Researcher: The target is 5-hydroxyisourate hydrolase: MNDLRSPITTHVLDTALGCPAAGVPVTLYSVSGVDLDAGEPTWELLGKGTTNADGRVTDLIKPGSLSAGVHRIRFDTAVYFEQVETPEFFYPWAEIVFLVSETSAHYHVPLLLNPFGYSTYRGS

The starting design is a 65-residue minibinder: HKTVAQHERSFVEGMAYLSSKLREALEEGDSEEAREDAREYREMAESLIESFRADAAAARRREQQ

This is the structural model for those sequences.
Amino acid sequence: MNDLRSPITTHVLDTALGCPAAGVPVTLYSVSGVDLDAGEPTWELLGKGTTNADGRVTDLIKPGSLSAGVHRIRFDTAVYFEQVETPEFFYPWAEIVFLVSETSAHYHVPLLLNPFGYSTYRGS
Amino acid sequence: HKTVAQHERSFVEGMAYLSSKLREALEEGDSEEAREDAREYREMAESLIESFRADAAAARRREQQ
């Protein structure tokens, strides 16, 4: 089977402009441990990408490399807002933490973004 | 204020875009790619509607305090 797509994907829509959000830097992490002194997870960088002209990132990690556990996807929204010359925005970045339980599944984590709000959901 | 007007405009602009993409996918025919696109844009539209309704409910609660 030739599946060339990342098992974790995203799609970012700019709802204020009514268009895909191209040029959003996206970074994916997984939990690698816990810092017992701080009581916080430690994160391993898994992959990076930038949304294309259609607002999608399809190459965050290699096919077959998905591990179970807690993941975090980060969107550098300030980079995007400055690029499209948004005069005022509230979010310099957005981070979404989600659980991967089936390593053979596909996880689509879209972002609906405007300067003063965002939402996400698990896509199919 | 400006936030309320921006919120409503964001909803209108987002729905217009998603409606256009749904129409485009339907016009592409019955390929697997076209069906996947239609599903995704439908899901985005549903999420945008839910977000808009939640904001309206929050505004209502503030007015009742």
């Amino acid at each position: 089977m030739n599946d060339l797509r990342s098992p974790i994907t995203t799609h970012v829509l700019d709802t204020a402009l009514g268009c895909p959000a191209a040029g959003v830097p996206v970074t994916l992490y997984s939990v690698s441990g816990v810092d017992l002194d701080a009581g916080e997870p430690t994160w391993e960088l898994l992959g990076k990408g930038t949304t294309n002209a259609d607002g999608r990132v399809t190459d965050l990690i290699k096919p077959g490399s998905l591990s179970a556990g807690v993941h975090r996807i980060r969107f550098d929204t300030a980079v995007y807002f400055e690029q499209v010359e948004t005069p005022e925005f509230f979010y310099p970045w957005a981070e979404i933490v989600f659980l991967v339980s089936e390593t053979s599944a596909h996880y689509h984590v879209p972002l609906l973004l405007n300067p003063f709000g965002y939402s996400t959901y698990r896509g199919s | 204020h400006k936030t309320v007007a921006q919120h409503e405009r964001s909803f209108v602009e987002g729905m217009a875009y998603l409606s256009s993409k749904l129409r485009e996918a339907l016009e592409e025919g019955d390929s697997e790619e076209a069906r996947e696109d239609a599903r995704e844009y439908r899901e985005m539209a549903e999420s945008l509607i839910e977000s808009f309704r939640a904001d309206a409910a929050a505004a209502r609660r503030r007015e009742q305090q």

How does it sit?

Modeller: Every structure and binding outcome here comes from computation, not experiment. On the binder's first helix, Ser10, Glu13 and Tyr17 lie against target Ala16, Gly18, Leu13 and Pro20. On its second, Met44, Ser47 and Leu48 cover target His11, Leu13, Thr15, Leu112 and Tyr121. Nearby, binder Arg39, Glu40, Tyr41 and Glu43 make polar contacts with target His11, Arg56, His108 and Ser124.

Researcher: Assuming the Tyr17Glu variant were built, would it beat the starting design at binding?

Modeller: Probably not; it is predicted to fall far short. The tyrosine rests on target Leu13 and Pro20, whereas the variant finds no reliable pose. A charged carboxylate is presumably a poor replacement for a ring on that nonpolar surface. The start remains our baseline.

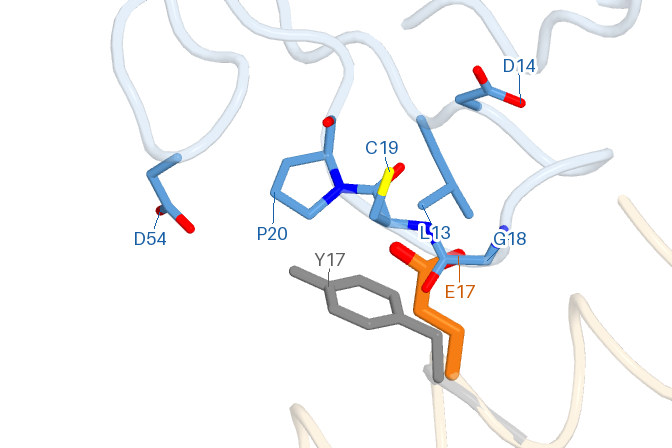
Tyr17Glu laid onto the earlier pose, with the old side chain gray, the new one orange and target residues, including Leu13 and Pro20, blue. In every panel, a dashed line is a polar contact in that particular model; the text follows the consensus of the predictions, so the two can differ.

Researcher: Would Ser10Gly+Met44Phe bind more weakly than the baseline, or more strongly?

Modeller: More weakly, by the prediction, so neither is kept. Binder Ser10 touches target Ala16, and Met44 lies on target His11, Leu13 and Leu112; the variant's placement is uncertain. Glycine may loosen the helix, or the rigid ring may fit poorly, but this trial cannot separate them.

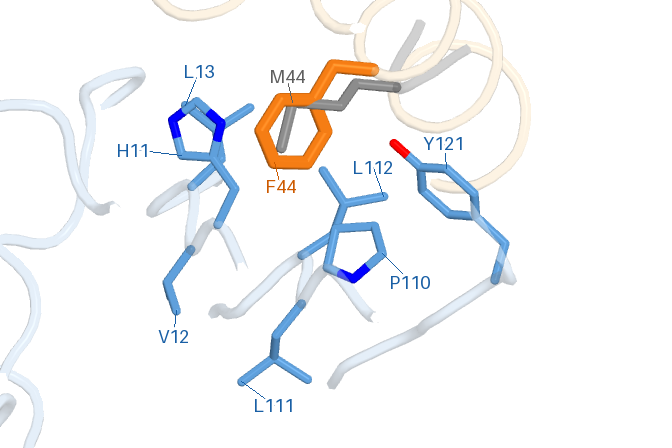
Met44Phe beside target His11, Leu13, Leu112 and Tyr121.

Researcher: Does Ser47Val hurt binding?

Modeller: No, it is predicted to help. Serine meets only target Tyr121, while valine also reaches Leu112, suggesting that this patch prefers a nonpolar partner. The binder's first helix gains contacts too, although its Arg39 loses a hydrogen bond to target Ser124. Ser47Val joins the baseline.

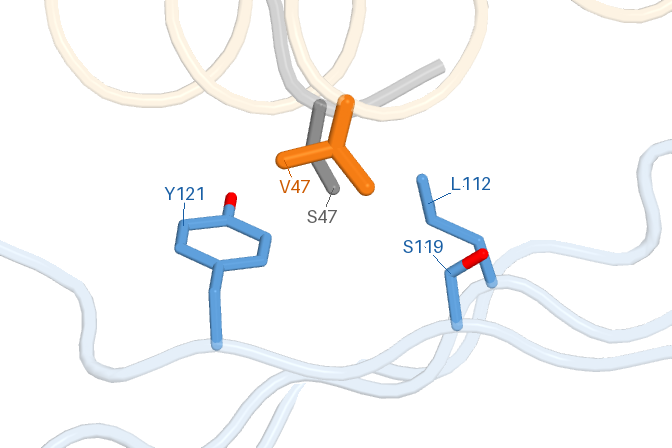
Ser47Val beside target Leu112, Ser119 and Tyr121.

Researcher: True or false: Lys2Met strengthens binding.

Modeller: False; modelled binding gets weaker, and the baseline stands. This binder loop residue trades a salt bridge with target Glu88 for packing against Ala16, and the first helix loses its newly gained contacts. The methionine apparently does not make up for those losses.

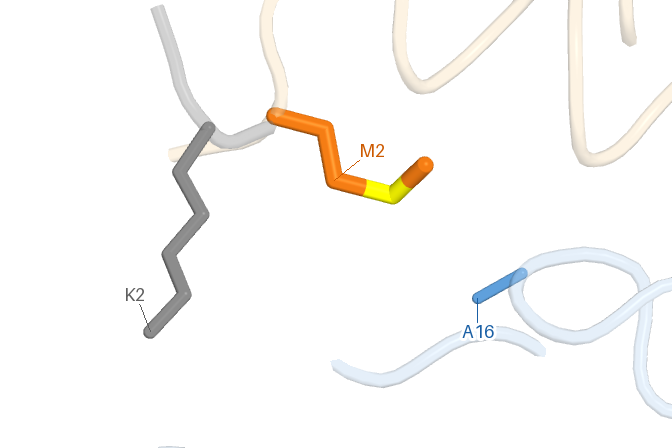
Lys2Met near target Ala16, with the old binder laid onto the new pose.

Researcher: Is Glu13Gly+Asp37Glu neutral as far as binding goes?

Modeller: Yes, about neutral in the prediction, so it is not adopted. Glu13 rests on target Ala16, while glycine only brushes Thr15 and Gly18. On the second helix, Asp37 grazes target Arg56, and glutamate finds no lasting partner. Neither original side chain seems essential here, though opposing effects could cancel.

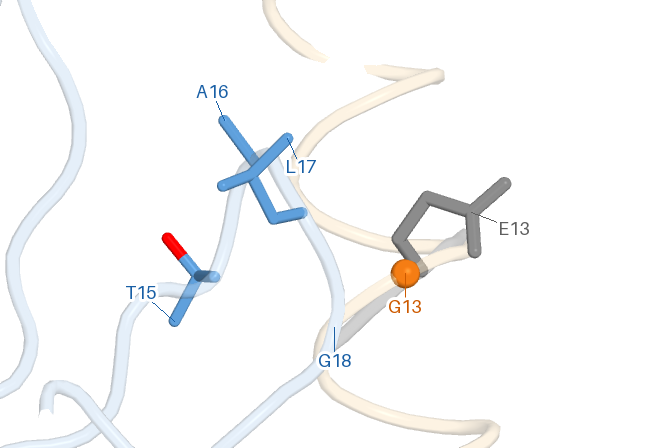
Glu13Gly beside target Thr15, Ala16, Leu17 and Gly18.

Researcher: If the Glu43Met variant were built, would it beat the baseline?

Modeller: Probably not; its computed binding is far weaker, and it is dropped. Glu43 leans on target Tyr121 and hydrogen-bonds to both the backbone and side chain of Ser124. Methionine cannot reproduce those bonds, which may explain why no dependable pose emerges.

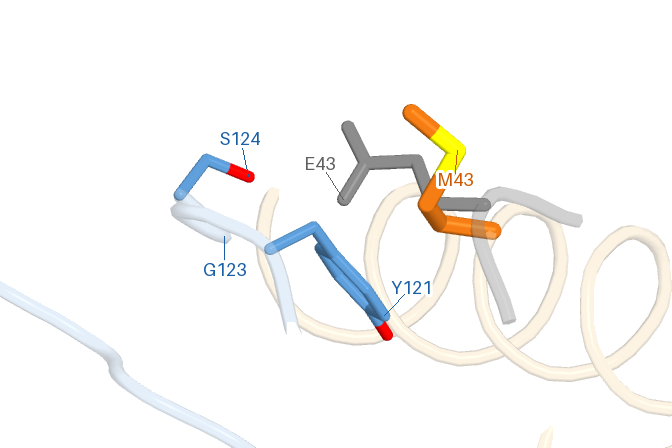
Glu43Met beside target Tyr121, Gly123 and Ser124.

Researcher: Would Ser10Asn+Glu40His weaken binding or strengthen it?

Modeller: It is expected to weaken it greatly, so the baseline holds. Ser10 here touches target Thr15 and Asn114, while Glu40 hydrogen-bonds to target His11 and His108 and pairs with Arg56. The variant cannot be placed reliably. Losing the negative charge beside that arginine is a plausible cause, but the asparagine may contribute.

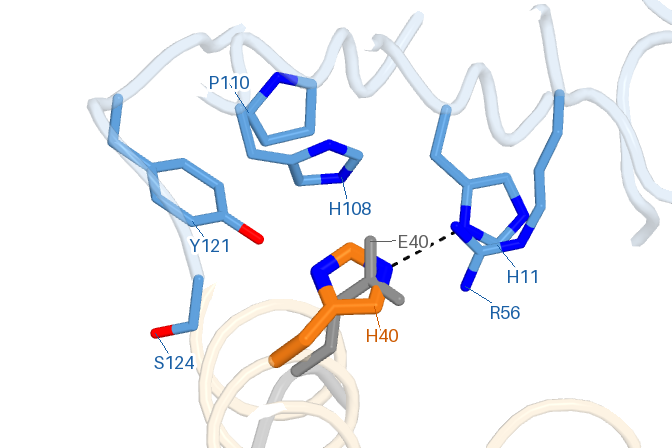
Glu40His beside target His11, Arg56 and His108.

Researcher: Does Tyr17Arg+Val47Asn hurt binding?

Modeller: Yes, predicted binding suffers badly, and both are discarded. Tyr17 covers target Leu13 and the stretch from Gly18 to Pro20, and Val47 covers target Leu112 and Tyr121. The variant has no convincing pose. Both substitutions bring polar groups to largely nonpolar surfaces, so either could be responsible.

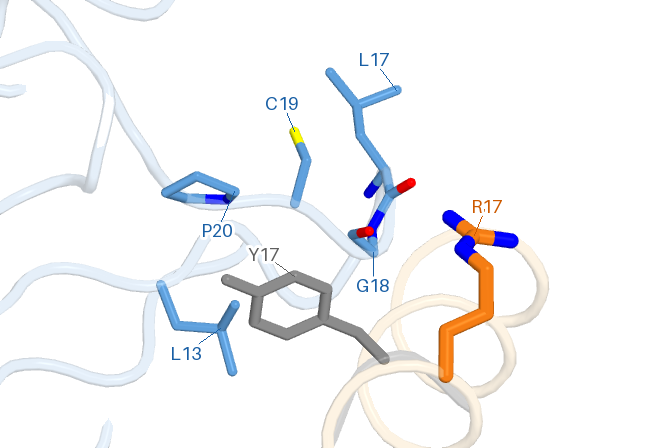
Tyr17Arg laid onto the earlier pose, near target Leu13, Gly18, Cys19 and Pro20.

Researcher: True or false: Ser51Val strengthens binding.

Modeller: True, predicted binding improves greatly, and Val51 enters the baseline. On the second helix, serine skims target Ser119, and valine only skims Ser119 and Leu112, so direct contacts hardly explain the size of the gain. Elsewhere, binder Lys2 and Ser10 gain hydrogen bonds to the backbone of target Ala16 while other contacts lapse, suggesting a small change in seating.

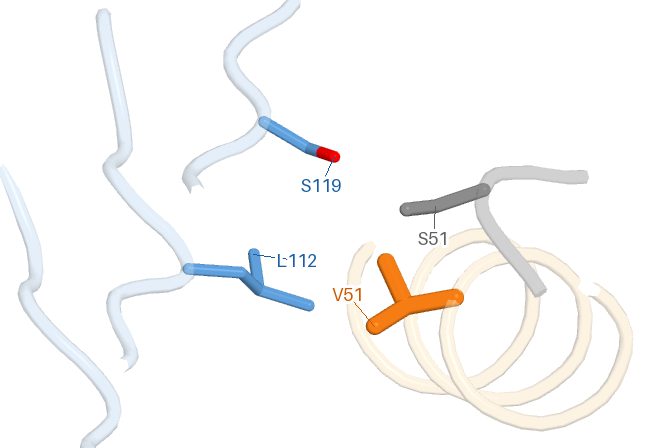
Ser51Val beside target Leu112 and Ser119.

Researcher: Is Ser10Gly+Gly14Asn a neutral change?

Modeller: No, it is modelled as detrimental and is left out. Gly10 loses serine's hydrogen bond to target Ala16. Binder Gly14 makes a backbone-to-backbone hydrogen bond with target Gly18, whereas asparagine rests against Gly18 and bonds to the backbone of target Asp14. Binder Leu48 also loses packing. A side chain at position 14 may hinder close approach, though its effect is not isolated.

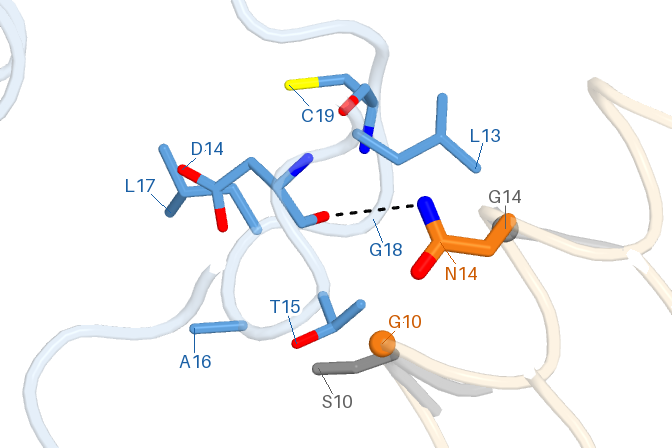
Gly14Asn and Ser10Gly beside target Asp14, Thr15, Ala16 and Gly18.

Researcher: Assuming Glu13Leu were built, would it outdo the baseline?

Modeller: Probably not; they are predicted to be about even, so Glu13 stays. Both side chains lie against target Gly18, which suggests that this contact does not depend on charge.

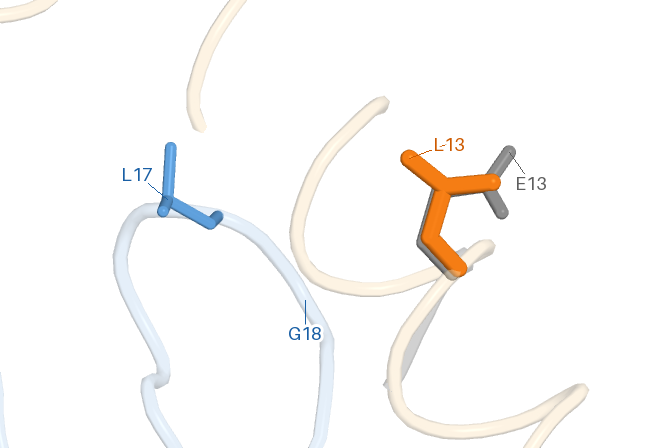
Glu13Leu beside target Leu17 and Gly18.

Researcher: Would Tyr17Arg+Glu32Trp bind more weakly or more strongly?

Modeller: Far more weakly, the prediction says, with no trustworthy pose, so neither is retained. In this baseline, Tyr17 hydrogen-bonds to target His11 and Asp54 besides covering Leu13 and Pro20. Binder Glu32, on the second helix, touches target Met1. Losing the tyrosine is the likelier cause, given Tyr17Glu, but the bulky tryptophan is untested alone.

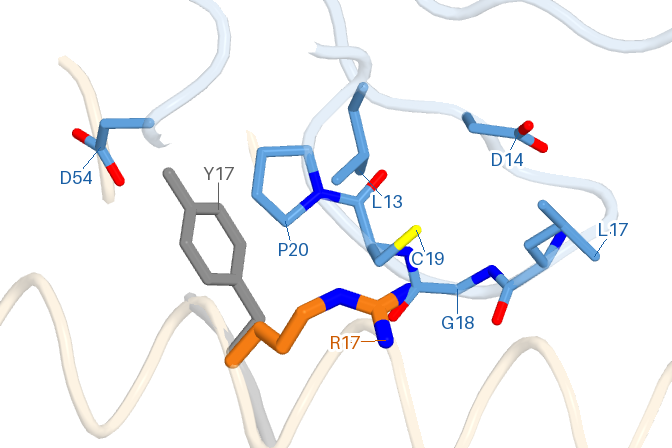
Tyr17Arg laid onto the earlier pose, near target Leu13, Pro20 and Asp54.

Researcher: Does Met44Phe on its own hurt binding?

Modeller: Yes, computed binding falls sharply, so Met44 stays. Phenylalanine keeps methionine's contacts with target His11, Leu13 and Leu112 and adds Pro110 and Tyr121. However, binder Tyr17 loses packing against target His11 and Asp54. Perhaps flexible methionine adapts to this site, while a rigid ring disturbs the neighbouring fit.

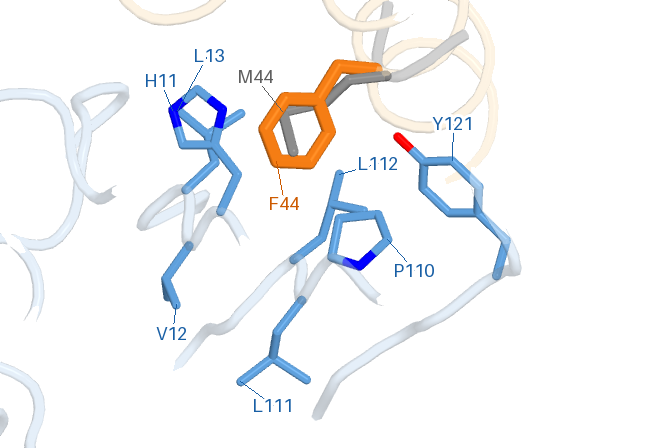
Met44Phe beside target His11, Leu13, Pro110, Leu112 and Tyr121.

Researcher: True or false: Lys2Met+Glu36Gln strengthens binding.

Modeller: True, predicted binding improves, and both join the baseline. Met2 packs against target Ala16, replacing lysine's hydrogen bond to that backbone. On the second helix, position 36 exchanges a salt bridge with target Arg5 for a hydrogen bond to His106. Lys2Met alone was unfavorable, but in an earlier baseline where lysine had a different partner, so Gln36 cannot take sole credit.

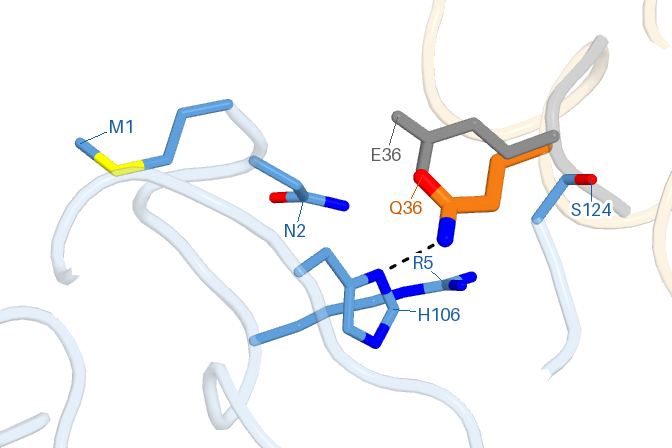
Glu36Gln beside target Arg5, His106 and Ser124.

Researcher: Is Glu33Arg neutral for binding?

Modeller: No, it is predicted to be highly detrimental and is set aside. Glu33, on the second helix, lies against target Arg5, whereas arginine holds no stable contact, possibly because the positive charges repel. The binder shifts, and its Met2 and Ser10 leave target Ala16 as new contacts form around target Leu112, Gly117 and Ser119.

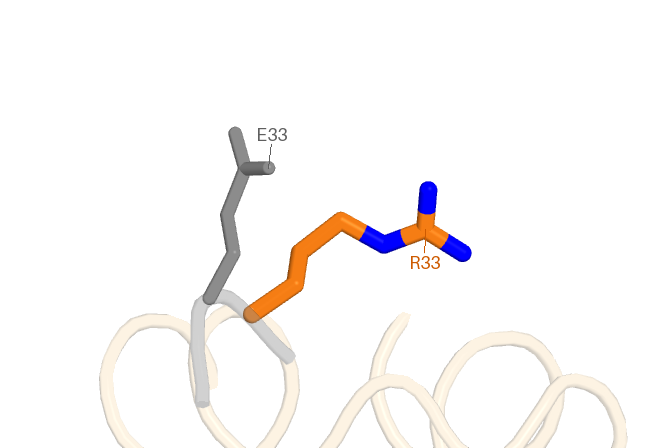
Glu33Arg with the old binder laid onto the new pose and no target residue close enough to draw.

Researcher: If Val51Phe were built, would it beat the baseline?

Modeller: Probably not; it is expected to fall far short, so Val51 stays. Valine only brushes target Leu112 and Ser119, while phenylalanine presses against Thr15, Leu112, Gly117 and Tyr118. Hydrogen bonds are also gained elsewhere, so the contacts do not explain the drop. The ring may simply be too bulky here.

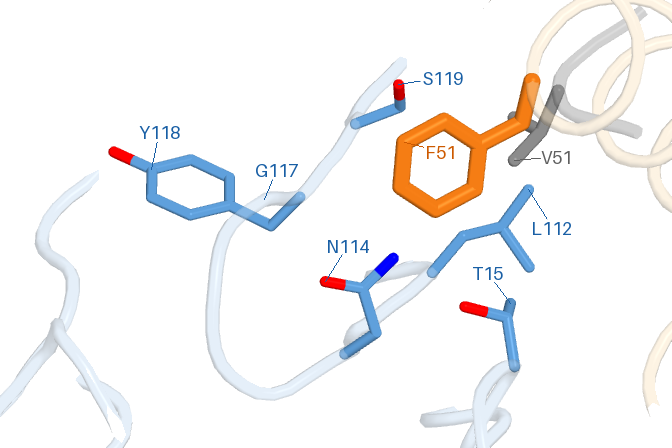
Val51Phe beside target Thr15, Leu112, Gly117 and Tyr118.

Researcher: Which design is best overall?

Modeller: The one carrying Lys2Met+Glu36Gln+Ser47Val+Ser51Val, predicted to bind far better than the start, with a confidently modelled interface: HMTVAQHERSFVEGMAYLSSKLREALEEGDSEEARQDAREYREMAEVLIEVFRADAAAARRREQQ

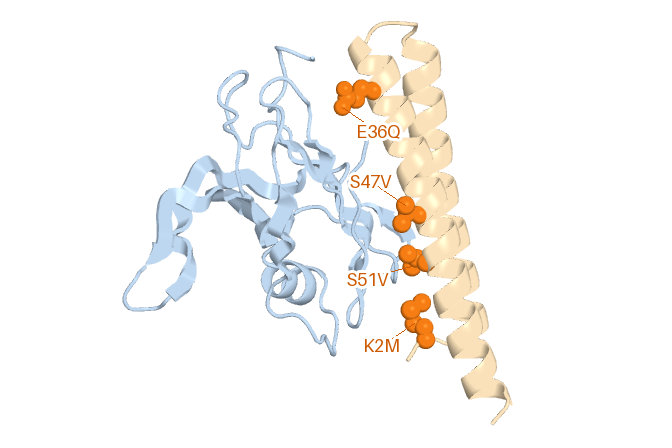
The whole final complex, with the target pale blue, the binder pale orange and side chains that differ from the start as orange spheres.

Researcher: What does this target want from a binder?

Modeller: The predictions favor nonpolar side chains of moderate size around target Leu13, Leu112 and Tyr121: methionine at binder position 44 and valines at 47 and 51, alongside Leu48. They also favor tyrosine at 17, which covers target Leu13 and Pro20 while bonding to His11 and Asp54.

Around that core, they favor binder Glu43 for hydrogen bonds to target Ser124, and Glu33 beside target Arg5. Support for binder Glu40 opposite target Arg56, for small Ser10 and Gly14 along the target backbone, and for Met2 with Gln36 is less direct, since it comes from paired substitutions. Binder position 13 appears tolerant.

On the binder, the predictions argue against a charge at 17, methionine at 43, arginine at 33, and phenylalanine at 44 or 51, even though those rings touch more of the target.